# Fitting an antibody to a bacteriocin immunity protein

A tyrosine juts from a helix of this Companilactobacillus bacteriocin immunity protein, offering a broad ring to pack against and a hydroxyl for hydrogen bonding. Our binder is an antibody Fv modelled against that face. Every structure and every effect on binding here comes from computation, and none is measured.

The target, possibly one domain of the full protein: MNEVISSVNTLLGEFNSTFSDSAIEMEIKKKISKAYISINKLESTKEKYNEIPHALIPLDDFLMQAAVSKKYHFSPEQDRIIKEYKHAYSKSHSGSLGAVLNAAALFHP

The starting antibody: VH: QVQLVQSGAEVKKPGSSVKVSCKASGGTFRLSTISWVRQAPGQGLEWMGGIRIRNGTTNYAQKFQGRVTITADESTSTAYMELSSLRSEDTAVYYCARLFGLEPAFNFWGQGTLVTVSS VL: DIVMTQSPDSLAVSLGERATINCKSSQSLFSDLNEQDLLAWYQQKPGQPPKLLIYWASFRDSGVPDRFSGSGSGTDFTLTISSLQAEDVAVYYCQQNVQLPSTFGQGTKVEIK

This is the structural model for those sequences.
Amino acid sequence: MNEVISSVNTLLGEFNSTFSDSAIEMEIKKKISKAYISINKLESTKEKYNEIPHALIPLDDFLMQAAVSKKYHFSPEQDRIIKEYKHAYSKSHSGSLGAVLNAAALFHP
Amino acid sequence: QVQLVQSGAEVKKPGSSVKVSCKASGGTFRLSTISWVRQAPGQGLEWMGGIRIRNGTTNYAQKFQGRVTITADESTSTAYMELSSLRSEDTAVYYCARLFGLEPAFNFWGQGTLVTVSS
Amino acid sequence: DIVMTQSPDSLAVSLGERATINCKSSQSLFSDLNEQDLLAWYQQKPGQPPKLLIYWASFRDSGVPDRFSGSGSGTDFTLTISSLQAEDVAVYYCQQNVQLPSTFGQGTKVEIK
């Protein structure tokens, strides 16, 4: 559990670092920050671990919307990080939400 | 795990320069910001400047502007801080610190490098 | 530059008692982007680099004992050690990172009474 939380936190921070200051990038950074807060404001390791899939939904929905509407083109570096944090989460959390996040991670044609 | 390992202690004469290295391991170096913070004997912490590795952007505290140069080499995952025109009041422990993740705080620090400036 | 002022400069507290350190900034540390105050607390023991305790005013870093807590907002912040232990003897620093240059408080030395 601690390793998954640490990996997600690291990858969210790395993901945040790939964005500049355009309007859509600032919105993405705000969604990343909100996901991070939702996980890390909780007291116990178990609570943080269980929160990860719920915390990531608003971020992943926004990323999907931005890609589908062509408002933002993710770099290969950004796509790699999205894949990595979804992999870290999906491997430790079996079930429907993991499948949804994996599908959303492939925004490239 | 993330580790920052600095070069060894140095003794320097006034008017010379010193270049301290900070080798990073773990995490993605390119996506880091490396800052340099010094501490004179018995004194507090003083931020000198930093470099955003991804684009090479540097920022320096006004006090050190013109005397400090911060660089990085992605191929060796190493950051450098060079301080020129050394004076006795530059005697301090010099730390590198890594800003990593969403918390805008230094969660990883090097072991420190003592630089002694004496004639 | 944002000036960070700590009080007191030194503090002597009996083992098991509460220690309270204050930090005031010359400007608000609130970030609209993060919706958090970008204030950190560090512990430094002799001969060691600083260690992060608290970020975003109130979030504990991983592995930090829960007797350490941060509070406050805007320009007024507090670090509390609810039950001082012998290993908590150190100098404590606050730091803002809302704007460059990043700046630290002057430090507060905590000792056992």
């Amino acid at each position: 559990m601690n390793e998954v939380i640490s990996s997600v936190n690291t990858l969210l921070g790395e993901f945040n670092s790939t964005f500049s200051d355009s309007a859509i990038e600032m919105e993405i950074k705000k969604k990343i920050s909100k996901a991070y807060i939702s996980i890390n404001k909780l007291e116990s390791t178990k609570e943080k671990y269980n929160e990860i899939p719920h915390a990531l939904i608003p971020l992943d929905d926004f990323l999907m919307q931005a890609a589908v509407s062509k408002k933002y083109h993710f770099s290969p570096e950004q796509d790699r990080i999205i894949k990595e944090y979804k992999h870290a989460y999906s491997k430790s959390h079996s079930g429907s939400l993991g499948a949804v996040l994996n599908a959303a991670a492939l925004f490239h044609p | 795990q993330v580790q920052l390992v600095q070069s060894g202690a140095e003794v320097k004469k006034p008017g010379s320069s010193v270049k301290v290295s900070c080798k990073a391991s773990g995490g993605t170096f390119r996506l880091s910001t490396i800052s340099w913070v010094r501490q004179a004997p018995g004194q507090g912490l003083e931020w000198m400047g930093g470099i955003r590795i991804r684009n090479g952007t540097t920022n320096y505290a006004q006090k050190f502007q013109g005397r400090v140069t911060i660089t990085a080499d992605e191929s060796t995952s190493t950051a450098y801080m060079e301080l020129s025109s050394l004076r006795s009041e530059d005697t301090a422990v010099y730390y590198c610190a890594r800003l990593f993740g969403l918390e805008p705080a230094f969660n990883f620090w090097g072991q420190g490098t003592l630089v002694t400036v004496s004639s | 530059d944002i000036v960070m002022t700590q009080s007191p400069d030194s503090l002597a507290v009996s083992l098991g008692e509460r220690a309270t350190i204050n930090c005031k900034s010359s400007q608000s540390l609130f970030s609209d982007l993060n919706e958090q105050d970008l204030l950190a607390w560090y512990q430094q023991k002799p001969g060691q680099p600083p260690k992060l305790l608290i970020y975003w005013a109130s979030f504990r870093d991983s592995g930090v004992p829960d007797r350490f807590s941060g509070s406050g907002s805007g320009t007024d912040f507090t670090l509390t050690i609810s039950s001082l232990q012998a290993e908590d003897v150190a100098v404590y620093y606050c730091q803002q990172n809302v704007q460059l240059p990043s700046t630290f408080g002057q430090g507060t030395k905590v000792e056992i009474k």

Antibody residues carry H: for the heavy chain or L: for the light chain, numbered sequentially along each. Target residues, like the tyrosine Y36, have no prefix. Each trial modifies the reference, the best design so far.

## Trial 1: H:L31T/H:R52L/H:L102Y

Problem: H:L31 packs against E14 and T18, and both its backbone and H:R52 hydrogen-bond to S17. H:L102, in CDR-H3, nestles among L12, N16, I32 and Y36. Does replacing all three sacrifice predicted binding strength?

Solution: Yes, predicted strength drops sharply, and no reliable pose emerges. Tyrosine may crowd the leucine's niche, but the replacements cannot be judged separately.

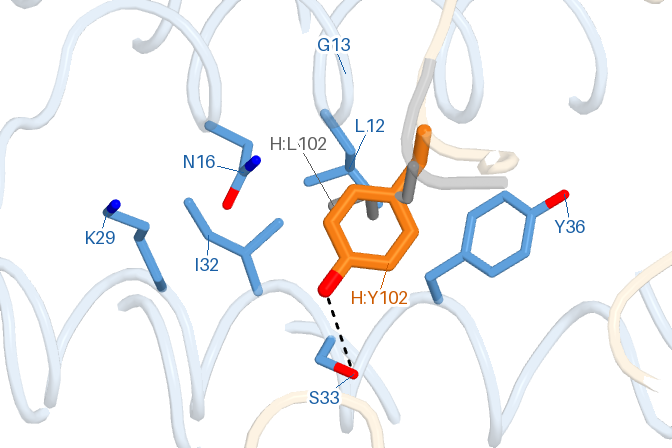
H:L102Y near L12, N16, I32 and Y36, with the old side chain gray, the new one orange and target residues blue. In every panel, a dashed line is a polar contact in that particular model; only those that persist from model to model count as bonds in the text.

## Trial 2: H:R54N/H:L102R/L:F59L

Problem: H:R54 touches T18 and forms a salt bridge with E77, H:L102 fills its niche, and L:F59 lies against N40 and K41. Determine whether this variant retains, exceeds or falls short of the reference's predicted binding.

Solution: It falls far short in the prediction, with its placement uncertain. Putting a charge into a largely greasy niche is one plausible cause among several.

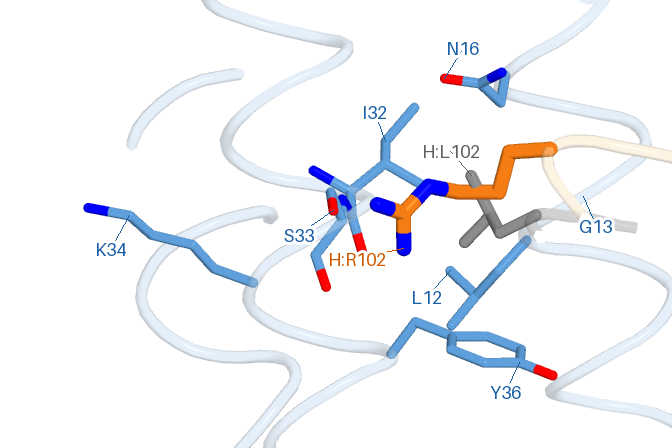
H:L102R near L12, I32 and Y36, with the variant laid onto the earlier design's pose.

## Trial 3: H:G101A

Problem: H:G101, in CDR-H3, only grazes G13. Does alanine give better predicted affinity than the reference has?

Solution: No, predicted affinity is poorer. The new methyl group packs against G13, so the contacts do not explain the loss.

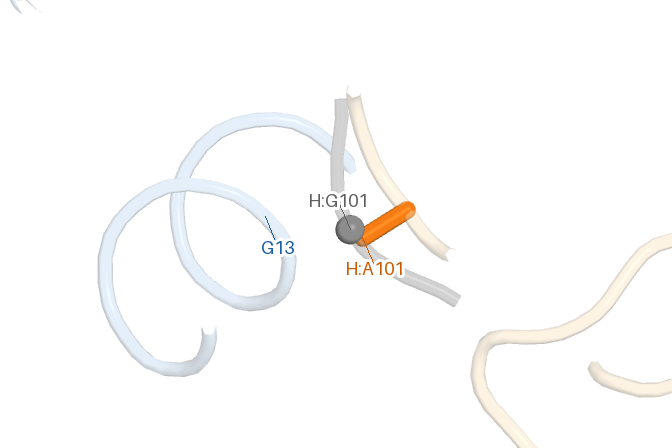
H:G101A beside G13.

## Trial 4: L:L33V

Problem: L:L33, in CDR-L1, rests on K29 and K30. Does shortening it to valine sacrifice predicted strength?

Solution: No, predicted strength is about preserved, and the reference stays. Valine touches M26 and K29, while elsewhere the L:R60 salt bridge to E43 disappears. Either hydrophobic side chain seems able to use this patch of methionine and lysine stems.

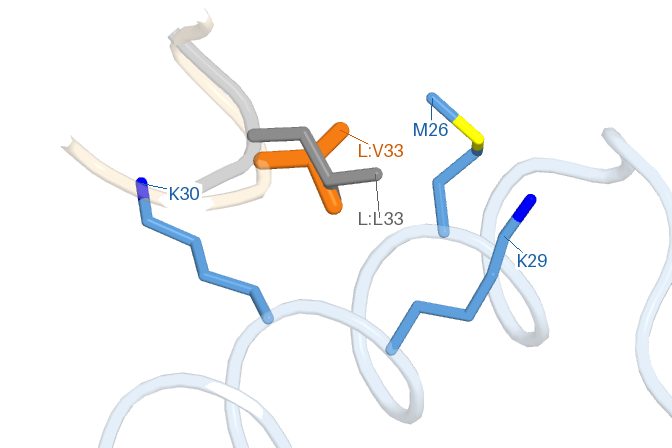
L:L33V with M26, K29 and K30.

## Trial 5: H:L31N/H:R54L/H:G101A

Problem: H:L31 contacts E14, S17 and T18, H:R54 reaches T18 and E77, and H:G101 brushes G13. Does this variant retain, exceed or fall short of the reference's modelled binding?

Solution: Modelled binding falls far short, and no dependable pose is found. H:G101A is already unfavorable alone, and a polar asparagine in place of H:L31 may add to the damage.

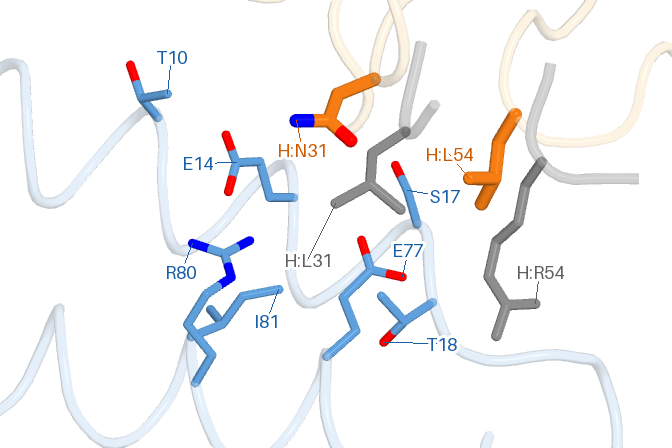
H:L31N and H:R54L near E14, S17, T18 and E77.

## Trial 6: H:L102V/L:N34I/L:F59H

Problem: H:L102 sits between L12 and Y36, L:N34 hydrogen-bonds to S33, and L:F59 covers N40 and K41. Do these replacements give better predicted affinity?

Solution: No, predicted affinity is much poorer and the pose is unresolved. Valine has less reach and isoleucine cannot make a side-chain hydrogen bond, though neither effect is isolated.

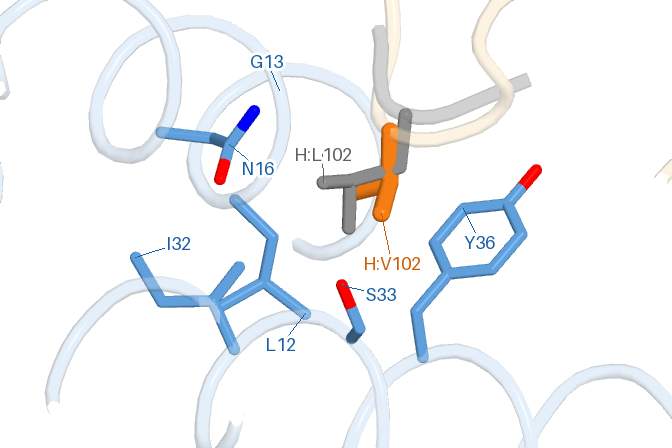
H:L102V near L12, N16, I32 and Y36.

## Trial 7: H:F100P

Problem: H:F100, in CDR-H3, leans on T10. Does proline sacrifice computed binding strength?

Solution: No, computed strength is roughly preserved, and the reference stands. Proline makes no lasting contact, but its neighbors may compensate: the H:G101 backbone hydrogen-bonds to N16, H:L102 reaches S33, and H:E103 packs on Y36.

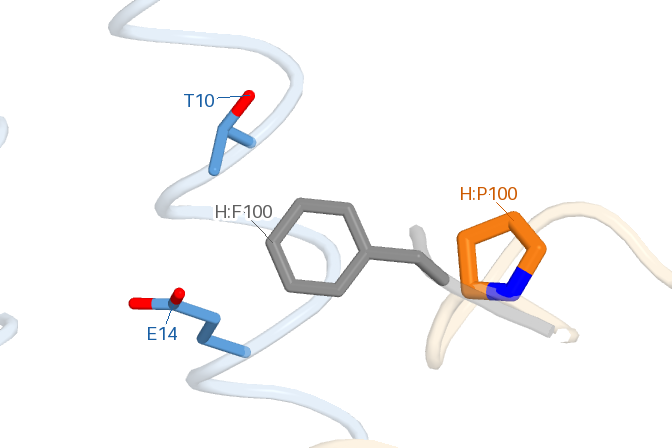
H:F100P with T10 and E14.

## Trial 8: L:N34D

Problem: L:N34, in CDR-L1, hydrogen-bonds to S33. Determine whether aspartate retains, exceeds or falls short of the reference's predicted binding.

Solution: Predicted binding falls short, although the hydrogen bond survives. The contacts offer no explanation; perhaps a charged group pays more to shed its water than a neutral amide does.

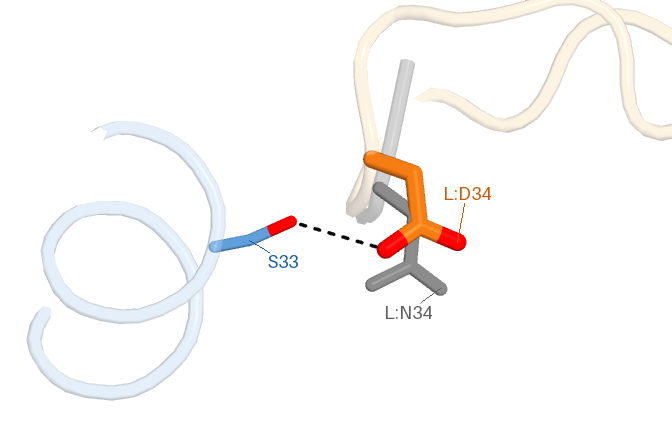
L:N34D beside S33.

## Trial 9: L:W56A

Problem: L:W56, in CDR-L2, lies against Y36 and I37. Does alanine give better predicted affinity?

Solution: No, predicted affinity is far poorer, and the antibody can no longer be placed with confidence. This lone replacement suggests that the broad indole ring anchors the interface, covering hydrophobic surface that a methyl cannot.

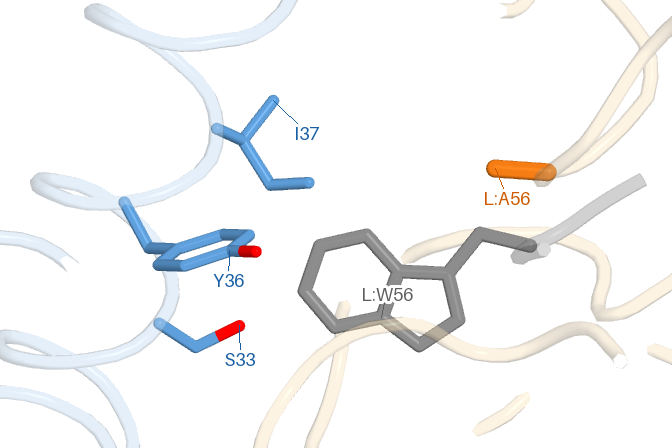
L:W56A with S33, Y36 and I37.

## Trial 10: L:F59W

Problem: L:F59, also in CDR-L2, packs on N40 and K41. Does tryptophan sacrifice predicted strength?

Solution: No, predicted strength improves, and this becomes the reference. Tryptophan keeps those contacts and extends to I37. The extra hydrophobic coverage probably explains the gain, which comes despite losing the salt bridge from L:R60 to E43.

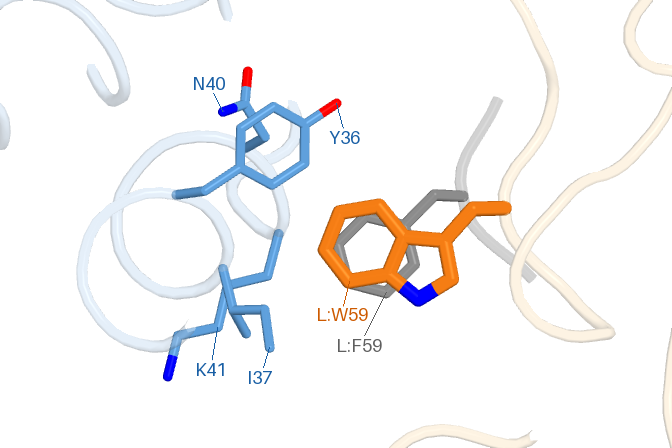
L:F59W with Y36, I37, N40 and K41.

## Trial 11: H:R30L/H:G101N/H:L102M

Problem: H:R30 forms a salt bridge with E77, H:G101 skims G13 and N16, and H:L102 now packs on N16, I32 and Y36. Does this variant retain, exceed or fall short of the reference's computed binding?

Solution: Computed binding falls short. Methionine spreads to L12, G13 and S33, but asparagine only grazes G13 and leucine hardly reaches E77. The missing salt bridge may outweigh the wider packing, though any of these replacements could be responsible.

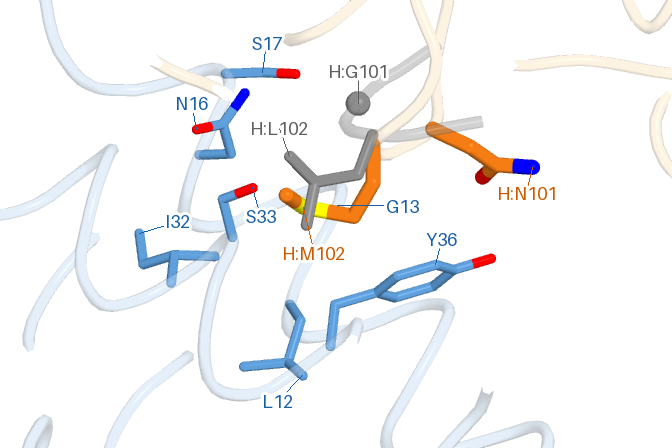
H:L102M and H:G101N near G13, N16, I32 and Y36.

## Trial 12: H:E103L

Problem: H:E103, in CDR-H3, makes only glancing contact with Y36 in the current reference. Does leucine give better predicted affinity?

Solution: Yes, predicted affinity is better, and the replacement is carried forward. Leucine packs on Y36, as H:F100 and L:Y55 now do too. H:F100 also gains G13, while L:Q36 leaves I37. A nonpolar side chain likely suits the ring better than a poorly engaged carboxylate.

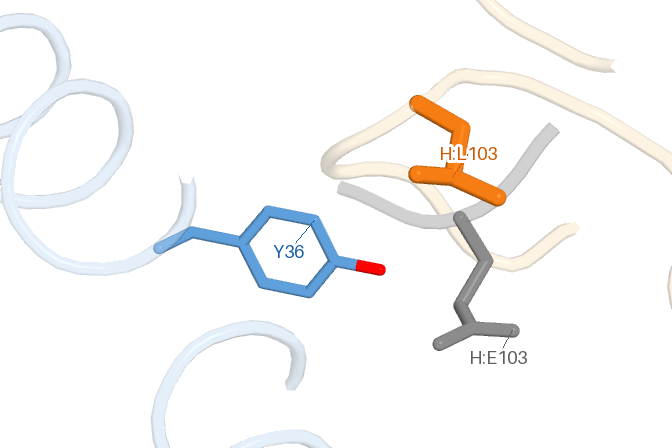
H:E103L beside Y36.

## Trial 13: H:F100N

Problem: H:F100 now rests against G13 and Y36. Does asparagine sacrifice modelled strength?

Solution: No, modelled strength is about the same, so the reference is unchanged. Asparagine just brushes G13, and H:L103 loses its packing on Y36. As with proline, the phenyl ring appears dispensable.

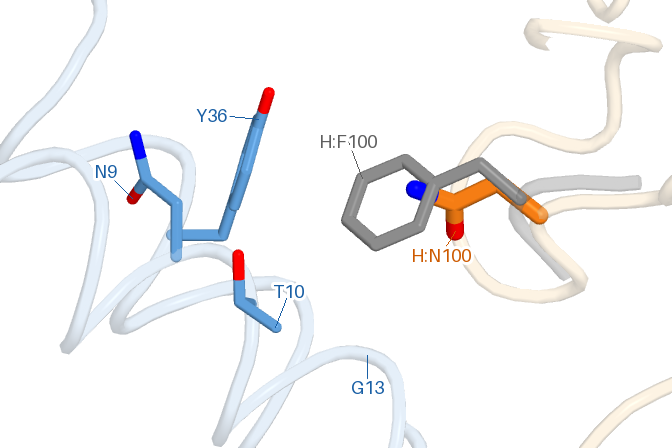
H:F100N with N9, T10, G13 and Y36.

## Trial 14: H:R54I/H:L99V/H:G101E

Problem: H:R54 contacts T18 and E77, H:L99 has no consistent target contact, and H:G101 grazes N16. Determine whether this variant retains, exceeds or falls short of the reference's predicted binding.

Solution: It exceeds it in the prediction and becomes the reference. Isoleucine keeps T18 without the salt bridge, valine stays clear of the target, and glutamate skims N16 and S17. H:L102 trades S33 for L12, and H:F100 leaves Y36. CDR-H3 may be better seated, but no single replacement can take the credit. Position H:101 evidently need not be glycine.

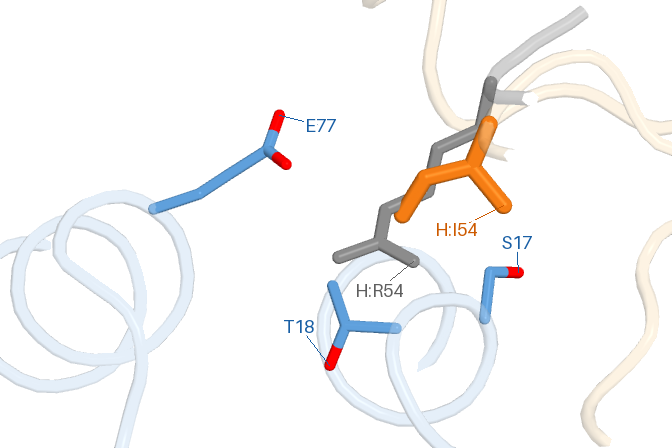
H:R54I with S17, T18 and E77.

## Trial 15: L:Y55G

Problem: The framework residue L:Y55 both packs on Y36 and hydrogen-bonds to it. Does glycine give better predicted affinity?

Solution: No, predicted affinity is poorer. Glycine loses both interactions, H:L103 slips off Y36, and L:W59 leaves I37. New contacts (H:F100 with Y36, H:L102 with S33, L:Q36 with K41) do not compensate, suggesting that L:Y55 helps organize its neighbors.

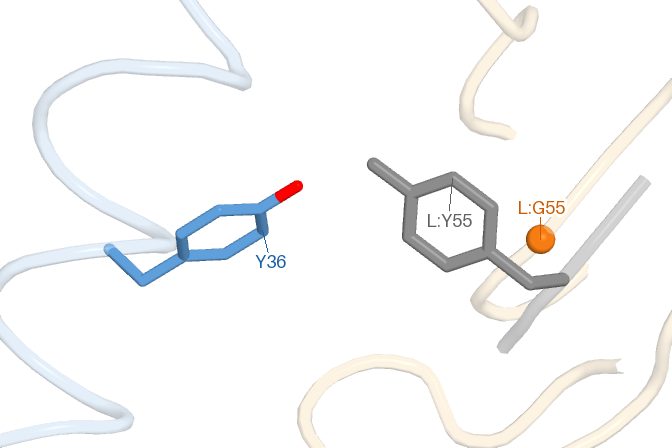
L:Y55G beside Y36.

## What this target wants

The best design comes from trial 14 and carries H:R54I/H:L99V/H:G101E/H:E103L/L:F59W. Its predicted binding is far better than the start's, with a confidently modelled interface.

Its sequence: VH: QVQLVQSGAEVKKPGSSVKVSCKASGGTFRLSTISWVRQAPGQGLEWMGGIRIINGTTNYAQKFQGRVTITADESTSTAYMELSSLRSEDTAVYYCARVFELLPAFNFWGQGTLVTVSS VL: DIVMTQSPDSLAVSLGERATINCKSSQSLFSDLNEQDLLAWYQQKPGQPPKLLIYWASWRDSGVPDRFSGSGSGTDFTLTISSLQAEDVAVYYCQQNVQLPSTFGQGTKVEIK

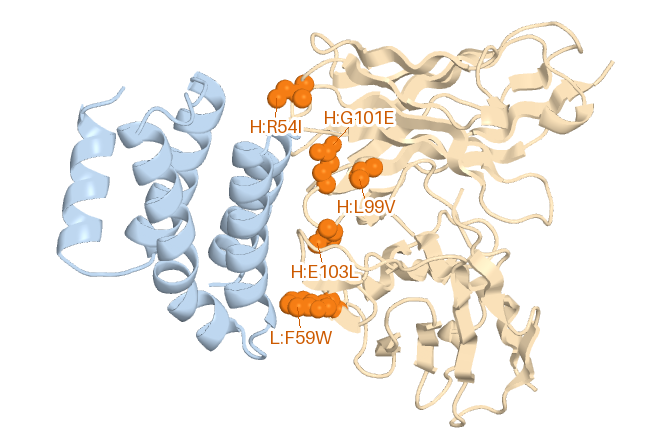
The final complex, with the target pale blue, the binder pale orange and side chains that differ from the start as orange spheres.

Above all, the predictions favor hydrophobic cover around Y36 and I37: tryptophans at L:56 and L:59, tyrosine at L:55, and leucine at H:103. Leucine is also the safest choice at H:102, between L12, I32 and Y36, although its alternatives appear only in combinations.

Around that core, they favor neutral asparagine at L:34 for S33. The best design also keeps H:L31 on E14, H:R52 bonded to the backbone of S17 and F19, and salt bridges from H:R30 to E77 and L:E35 to K30, none tested alone. H:100 tolerates quite different side chains, L:33 accepts valine, and H:54 can do without its charge.

The predictions argue against stripping the rings from L:55 or L:56, putting aspartate at L:34, or putting alanine at H:101. An added contact alone does not guarantee better predicted binding.